Mutating a minibinder against a rhodanese domain-containing protein

The starting design was a 64-residue minibinder, with two helices joined by a long loop, set against a rhodanese domain-containing protein from Alkalilimnicola ehrlichii.

Target sequence: MMRWLLAALALQFQLVAAAAGDPVWDYPHMNVAGYRVAHYRAPTPPTVPEGRRVDTAEVAKLVAQGDAVLVDVMPALLRDTGAGLSWIVLEERQHIPGSVWLPNVGLGQPEPEVVDWFERNLQQLTDGDQDRPLLFYCVSDCWMAWNAVRRAYRLGFRNLLWYAEGSDGWAAAGNETVAASPRPWLCRGG

Starting binder sequence: MSEEEREDLEEIIDLLEALIDYLENGPSDDPSRRPKGFKTTLPPFSPKEVIKYAKRQLKEIAEK

The two are predicted to dock like this:
Amino acid sequence: MMRWLLAALALQFQLVAAAAGDPVWDYPHMNVAGYRVAHYRAPTPPTVPEGRRVDTAEVAKLVAQGDAVLVDVMPALLRDTGAGLSWIVLEERQHIPGSVWLPNVGLGQPEPEVVDWFERNLQQLTDGDQDRPLLFYCVSDCWMAWNAVRRAYRLGFRNLLWYAEGSDGWAAAGNETVAASPRPWLCRGG
Amino acid sequence: MSEEEREDLEEIIDLLEALIDYLENGPSDDPSRRPKGFKTTLPPFSPKEVIKYAKRQLKEIAEK
Repeated sequence: MMRWLLAALALQFQLVAAAAGDPVWDYPHMNVAGYRVAHYRAPTPPTVPEGRRVDTAEVAKLVAQGDAVLVDVMPALLRDTGAGLSWIVLEERQHIPGSVWLPNVGLGQPEPEVVDWFERNLQQLTDGDQDRPLLFYCVSDCWMAWNAVRRAYRLGFRNLLWYAEGSDGWAAAGNETVAASPRPWLCRGG
Repeated sequence: MSEEEREDLEEIIDLLEALIDYLENGPSDDPSRRPKGFKTTLPPFSPKEVIKYAKRQLKEIAEK
């Protein structure tokens, strides 16, 4: 009886220790819905289940063709003034030309208003075509783009691309960037 | 002090209070830990980003 209890405890300890040390699978920082909820700048996995990972060369083709909707998901503070919601940008940002910046849609547990806003923007940007290519990115090692792919899939979108190297990888390859501004909160058609 | 300046100072104070909570208790996306007047917790932001923003805002207020 004592030997079985010690063996069971040792096995459970090894399983917990392995999970805690695995950078690809980091259980304390994922919620039960399968979103990352902390340490958003830790190394990201090699893939995202609901989409396809693309590299900088493929993104350059997408930009040149103009067929994909490019979605920057870098976060911003969302201020509530009582008169409405607005974005506060803590640090000026350069991103991929032609992108739409939708902050906070890649948080693990965003406010319901942010999720509704995300869905409305995707419907507008795709003209309701759930097969329109959607590219999600932020910076390198950024779980928020990974989350945004998963969230878009759960909203019904089916042609999902993940650019894991993000704006850092784009700029490091010598590509043009432009000044970014968040899409206005009150934009129903914009 | 104008109403606008008072609101700007209150924003900075609320962000710094949330930053103190972050540093003492660790990061959290729990809605009860949001800065007052914001719909966003401090994760995903670093403490350095928040401090730099607060410093810039205080500097702009002081120059008025």

Binder loop residues 37 to 40 ran alongside the target strand spanning Leu77 to Asp80, and binder Pro44 and Phe45 rested on a largely nonpolar surface nearby. The first helix reached target Leu77 and Arg79, while the second faced target Ile88, Leu90 and Glu91. All structures here were modelled, and all effects on binding were predicted from them rather than measured.

The first candidate carried F38Q/F45W. In the parent, meaning the best design so far, Phe38 lay against target Leu77 and Arg79, and Phe45 against target Pro75, Ala76, Leu77 and Leu90. The candidate came out behind in the prediction and could not be placed reliably on the target. Glutamine may have given up useful nonpolar surface, or tryptophan may have been too bulky.

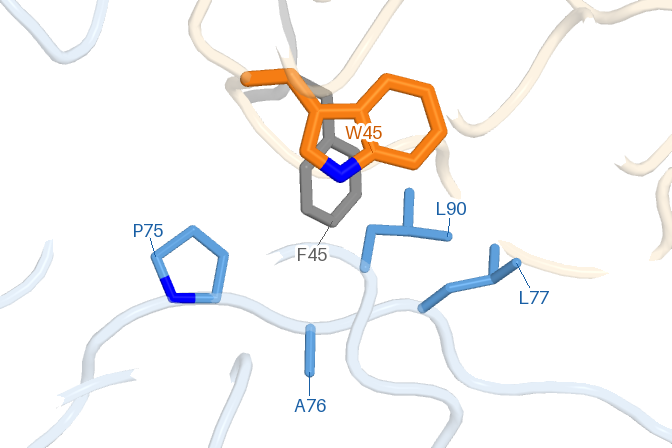
Binder F45W is shown near target Pro75, Ala76, Leu77 and Leu90, with the old side chain gray, the new one orange and target residues blue. Here and below, any dashes link polar atoms that lie close in one sampled model; the text counts only contacts that most of the models share.

R34E reversed the charge of a loop arginine that formed a salt bridge with target Glu111. Predicted binding was stronger, and this candidate became the parent. Glu34 now sat near the like charge of target Glu111, which could hardly explain the gain. Elsewhere, however, binder Asp29 gained a hydrogen bond to the backbone of target Gln109, and binder Pro43 met target Tyr40, so the loop may have settled better without the arginine.

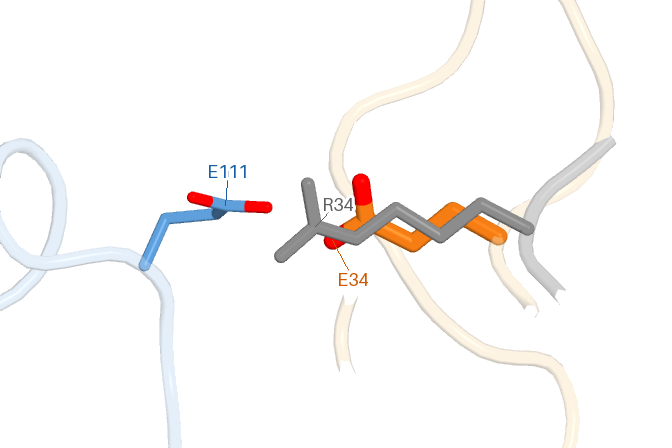
Binder R34E is shown beside target Glu111.

In K39E/Y53F, one mutation replaced a lysine that touched target Leu78, Asp80, Leu85 and Glu111 and formed a salt bridge with Glu113. The other removed the hydroxyl from a second-helix tyrosine resting on target Ile88 and Leu90. The predicted loss was large, and no dependable binding arrangement emerged. Repulsion between Glu39 and the target's acidic side chains was a plausible cause, though Y53F could also have contributed.

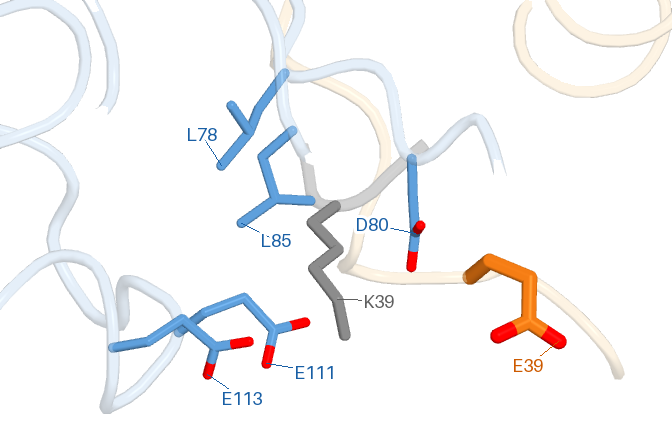
Binder K39E, laid onto the parent's pose, is shown with target Leu78, Asp80, Leu85, Glu111 and Glu113.

P31F/E34Y/K52W introduced three aromatic side chains. In the loop, Pro31 had grazed target Gln109 and Glu111, and Glu34 lay near that same glutamate; on the second helix, Lys52 just reached target Glu91. Predicted binding weakened. Tyr34 hydrogen-bonded to target Glu111, but Phe31 only brushed target Val37, and Trp52 found no lasting partner. The recently gained contacts of binder Asp29 and Pro43 disappeared, which may have outweighed the new bond.

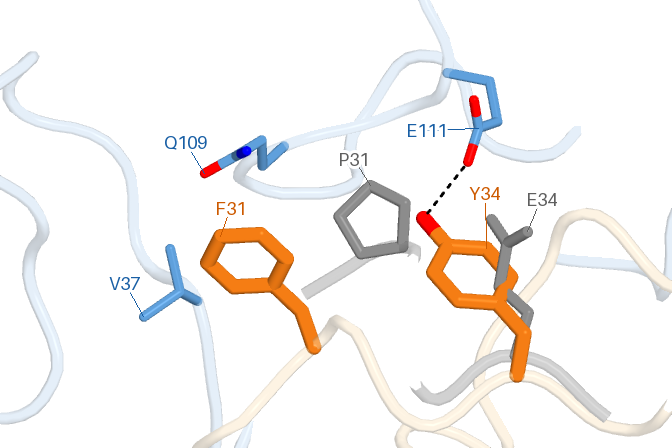
Binder E34Y and P31F are shown with target Val37, Gln109 and Glu111.

P31E/E34Y changed the same two loop residues near target Glu111. This candidate came out far behind in the prediction. Tyr34 again bonded to target Glu111, while Glu31 brought a negative charge close to it. Binder Asp29 lost its bond to target Gln109, and binder Thr40 lost contact with target Leu77 and Asn104. Proline restricts the backbone, so its removal may have unsettled the loop, but neither candidate separated that effect from E34Y.

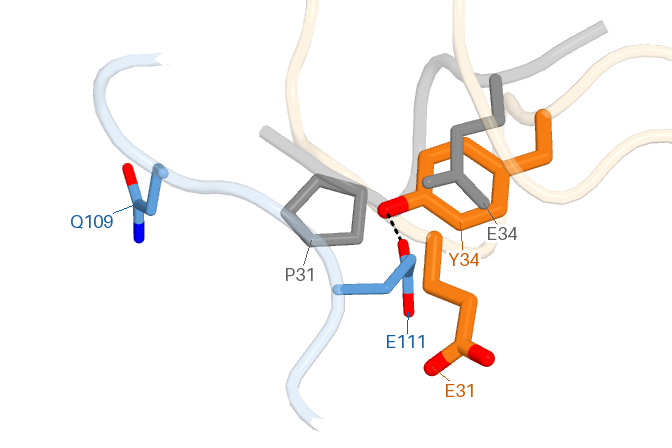
Binder E34Y and P31E are shown with target Gln109 and Glu111.

Y53L, alone, exchanged the ring lying on target Ile88 and Leu90 for a smaller, branched side chain. Predicted binding was much weaker, and the binder's position became uncertain. Since leucine is also hydrophobic, the site probably depended on the reach or flat shape of tyrosine, or possibly on its hydroxyl.

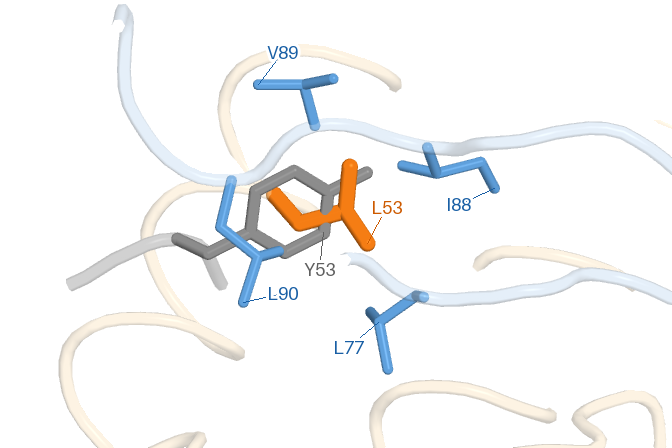
Binder Y53L is shown with target Leu77, Ile88, Val89 and Leu90.

E11Q/F38L altered the first-helix glutamate paired with target Arg79 and the loop phenylalanine lying on target Leu77 and Arg79. A large predicted loss followed. The binder shifted, with Gln11 against target Arg79 and Ile88, and Leu38 now among target Leu78, Leu85, Glu111 and Glu113. Binder Asp14 took over the salt bridge, but Gly37 lost its backbone hydrogen bond with target Asp80. The loop seemed to have slipped along the target strand, and either mutation could have been responsible.

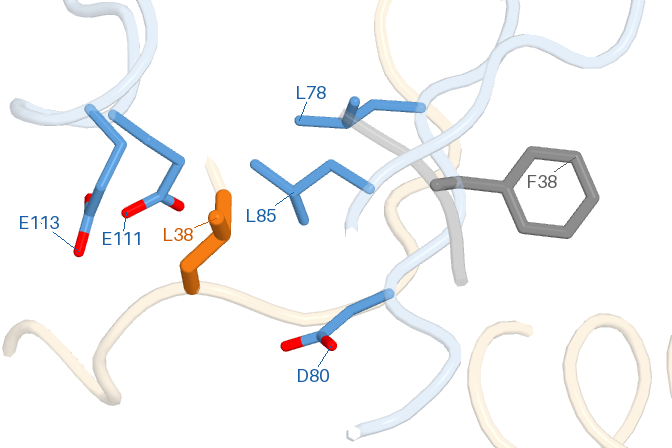
Binder F38L is shown with target Leu78, Asp80, Leu85, Glu111 and Glu113, with the old binder laid onto the new pose.

G37A/F45M added a methyl group to the glycine whose backbone bonded to target Asp80, and replaced the ring between target Pro75 and Leu90. The candidate fell far behind the parent in the prediction, with no trustworthy placement. Alanine may have resisted a backbone shape open to glycine, or flexible methionine may have filled the ring's site poorly.

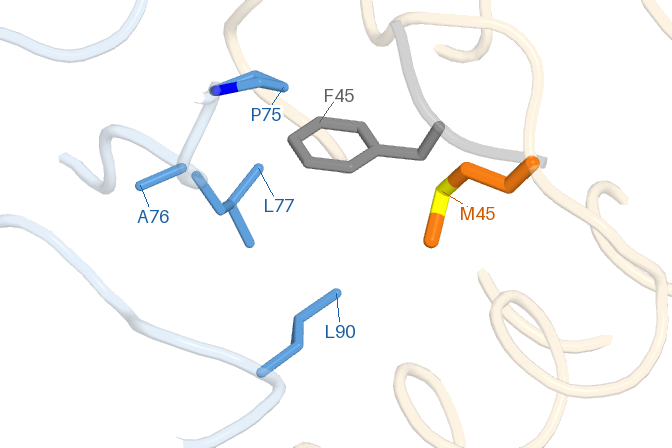
Binder F45M is shown with target Pro75, Ala76, Leu77 and Leu90.

F45K changed only the phenylalanine contacting target Pro75, Ala76, Leu77 and Leu90. Predicted binding was far weaker, and the complex had no well-defined arrangement. Burying a charge on this nonpolar patch would be costly. Together with the tryptophan and methionine candidates, the result suggested a site fitted to phenylalanine, although only lysine was tested alone.

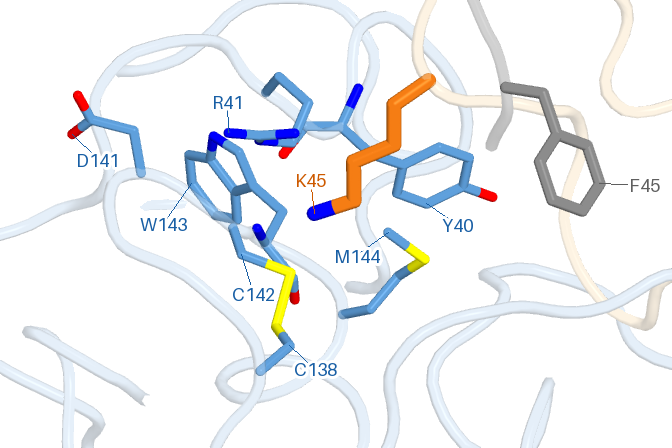
Binder F45K, laid onto the parent's pose, is shown with target residues including Tyr40, Arg41, Trp143 and Met144.

E7R/E11R reversed two charges on the first helix, where Glu7 had no regular target contact and Glu11 paired with target Arg79. The result was a large predicted loss. Arg7 remained unengaged, and Arg11 touched target Arg79 without a salt bridge. Turning attraction into repulsion was the likeliest explanation, though an effect of E7R could not be excluded.

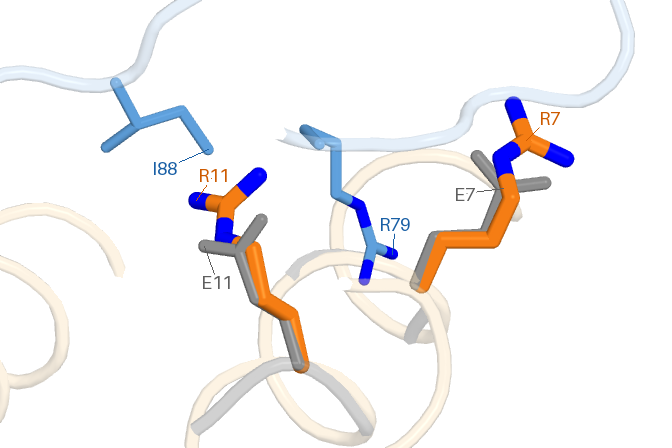
Binder E11R and E7R are shown with target Arg79 and Ile88.

E11Q/P44L neutralized the same partner of target Arg79 and replaced the loop proline nestled against target Tyr40, Pro75, Leu107 and Met144. It came out behind in the prediction. Gln11 touched target Arg79 and Ile88, while Leu44 kept the proline's neighbours except Pro75. The binder shifted, and its Thr41 bonded to the backbone of target Leu78 as its Lys39 let go. Both E11Q candidates had moved, hinting that Glu11 helped to position the binder, but each carried another mutation.

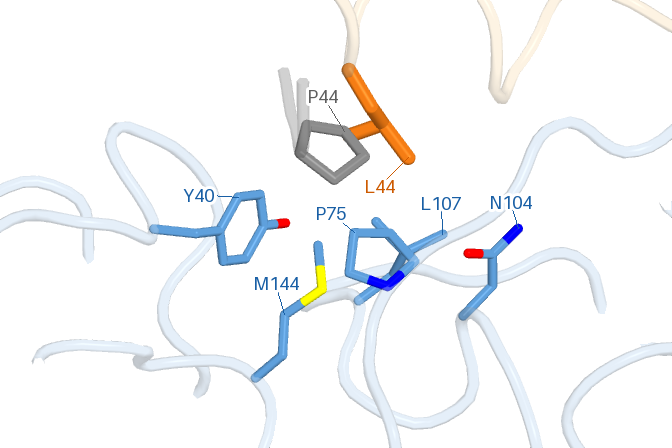
Binder P44L is shown with target Tyr40, Pro75, Asn104, Leu107 and Met144.

P44Y/F45Y/K52R changed both loop residues on the nonpolar surface around target Pro75, along with the lysine at the edge of target Glu91. Predicted binding was weaker. Tyr44 retained the proline's contacts, Tyr45 touched target Leu77 and Leu90 and hydrogen-bonded to the Pro75 backbone, and Arg52 had no consistent partner. The salt bridge to target Arg79 passed from binder Glu11 to Asp14, and binder Leu15 left target Leu77. The larger loop residues may have nudged the first helix out of place.

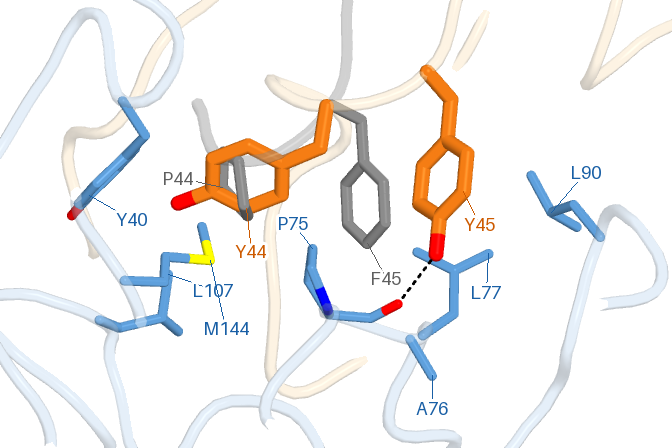
Binder P44Y and F45Y are shown with target Tyr40, Pro75, Ala76, Leu77, Leu90, Leu107 and Met144.

On the second helix, E49R/R56L replaced a glutamate close to target Glu91 and an arginine hydrogen-bonded to the backbone of target Leu90. The prediction put this candidate far behind and left its placement unresolved. Leucine's side chain cannot make the arginine's bond, which may have mattered, but Arg49 might also have fitted poorly despite its complementary charge.

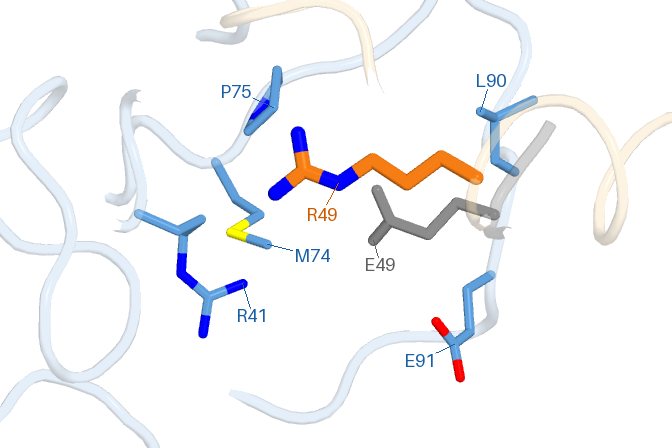
Binder E49R, laid onto the parent's pose, is shown with target Arg41, Met74, Pro75, Leu90 and Glu91.

I20L/E34A changed a first-helix isoleucine with no sustained target contact and the loop glutamate near target Glu111. It brought a predicted gain and became the parent. Neither new residue engaged the target steadily, and the contacts of binder Leu15 and Pro43 were lost, as was the hydrogen bond from Asp29, so these were apparently dispensable. Relief of charge repulsion was a reasonable explanation, although I20L was not tested separately.

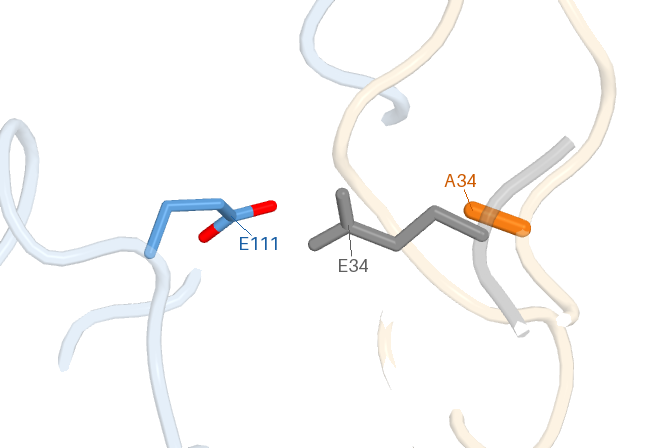
Binder E34A is shown beside target Glu111.

D8E/L20I/K52R altered three helical residues, none in steady contact with the target in this parent, and restored the original isoleucine at position 20. The candidate came out ahead in the prediction and was carried forward. Glu8 and Ile20 stayed off the interface, whereas Arg52 formed a salt bridge with target Glu91. Arginine's longer reach may have supplied the gain, but the mutation was not isolated, and it had made no such bridge alongside P44Y/F45Y.

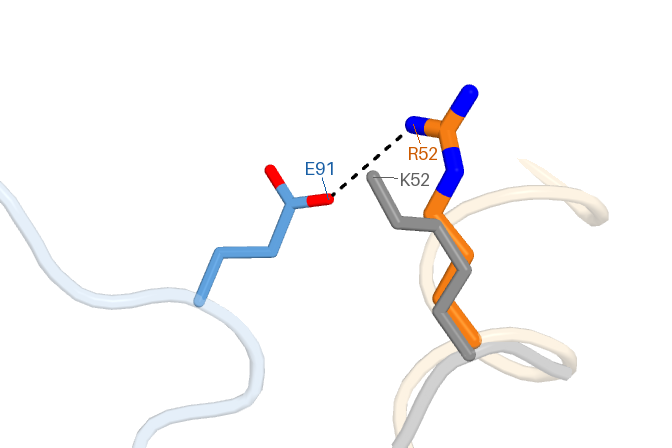
Binder K52R is shown beside target Glu91.

K55I replaced a second-helix lysine that had no persistent contact with the target. Predicted binding weakened. Ile55 made no lasting contact either, so the interface did not explain the result. A nonpolar, beta-branched residue may simply have suited this part of the helix less well.

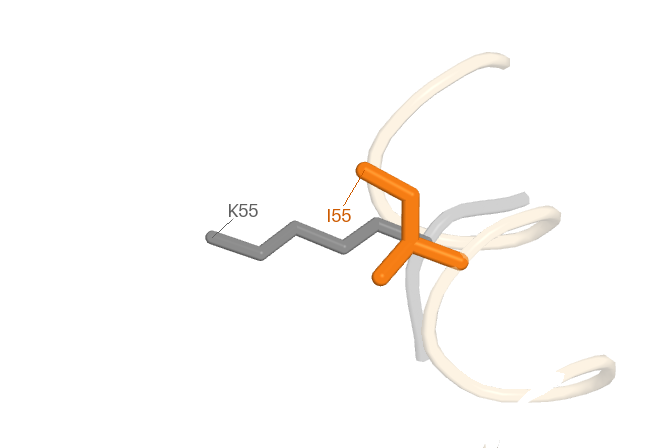
Binder K55I is shown, with no target residue close enough to be drawn.

T40V swapped a hydroxyl for a methyl group in the loop. Thr40 lay against target Leu77 and hydrogen-bonded to target Asn104, Glu111 and the Leu78 backbone. The predicted loss was large. Val40 still touched target Leu77 but made none of those bonds, and binder Phe38 lost a contact with target Ile88. Because valine and threonine are so alike in shape, this comparison pointed strongly to the hydroxyl.

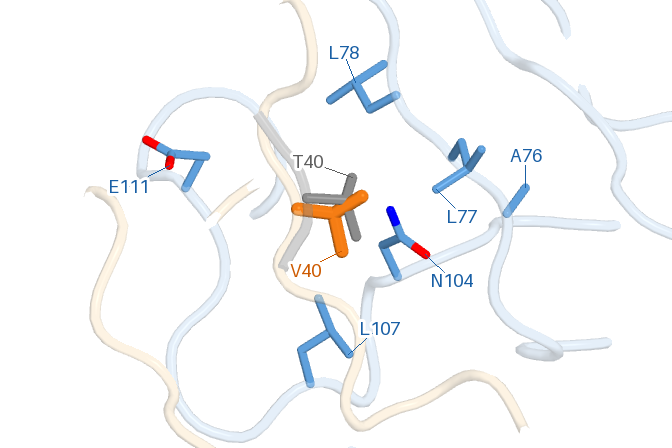
Binder T40V is shown with target Ala76, Leu77, Leu78, Asn104, Leu107 and Glu111.

E49M removed the second-helix negative charge beside target Glu91. It came out behind the parent in the prediction. Met49 settled against target Leu90 and Glu91, while binder Pro27 lost contact with target His39. The local contacts looked favorable and did not account for the loss; the glutamate may have mattered within the binder itself.

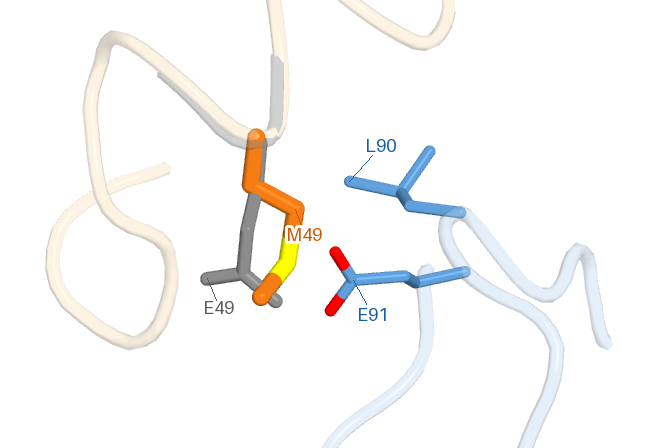
Binder E49M is shown with target Leu90 and Glu91.

The best design overall was the one produced by D8E/L20I/K52R, which differed from the start by D8E/R34A/K52R. Its predicted binding was much stronger than that of the starting design, and its interface was modelled with confidence.

Final binder sequence: MSEEEREELEEIIDLLEALIDYLENGPSDDPSRAPKGFKTTLPPFSPKEVIRYAKRQLKEIAEK

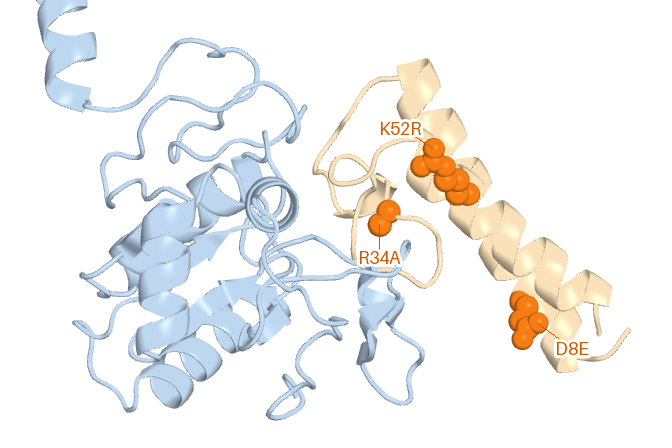
The whole final complex is shown with the target pale blue, the binder pale orange and the side chains that differ from the start as orange spheres.

Against this target, the predictions favored a binder loop held along the strand from Leu77 to Asp80. On the binder, that meant backbone hydrogen bonds from Gly37 and Lys39, a positive charge at 39 facing target Asp80 and Glu113, and the hydroxyl of Thr40. Binder Phe38, Pro44, Phe45 and Tyr53 covered the nonpolar surfaces, with single mutations supporting the rings at 45 and 53 most directly. Around them, the favored design paired binder Glu11 with target Arg79, Arg52 with target Glu91, and Arg56 with the backbone of target Leu90, while keeping a small, neutral alanine at 34.

The predictions argued against valine at binder position 40, lysine at 45, methionine at 49, leucine at 53 and isoleucine at 55. Less directly, through combined mutations, they discouraged replacing Pro31 or reversing the charges at 11 and 39. They favored preserving the loop's hydrogen bonds and close nonpolar fit over adding contacts with bulkier side chains.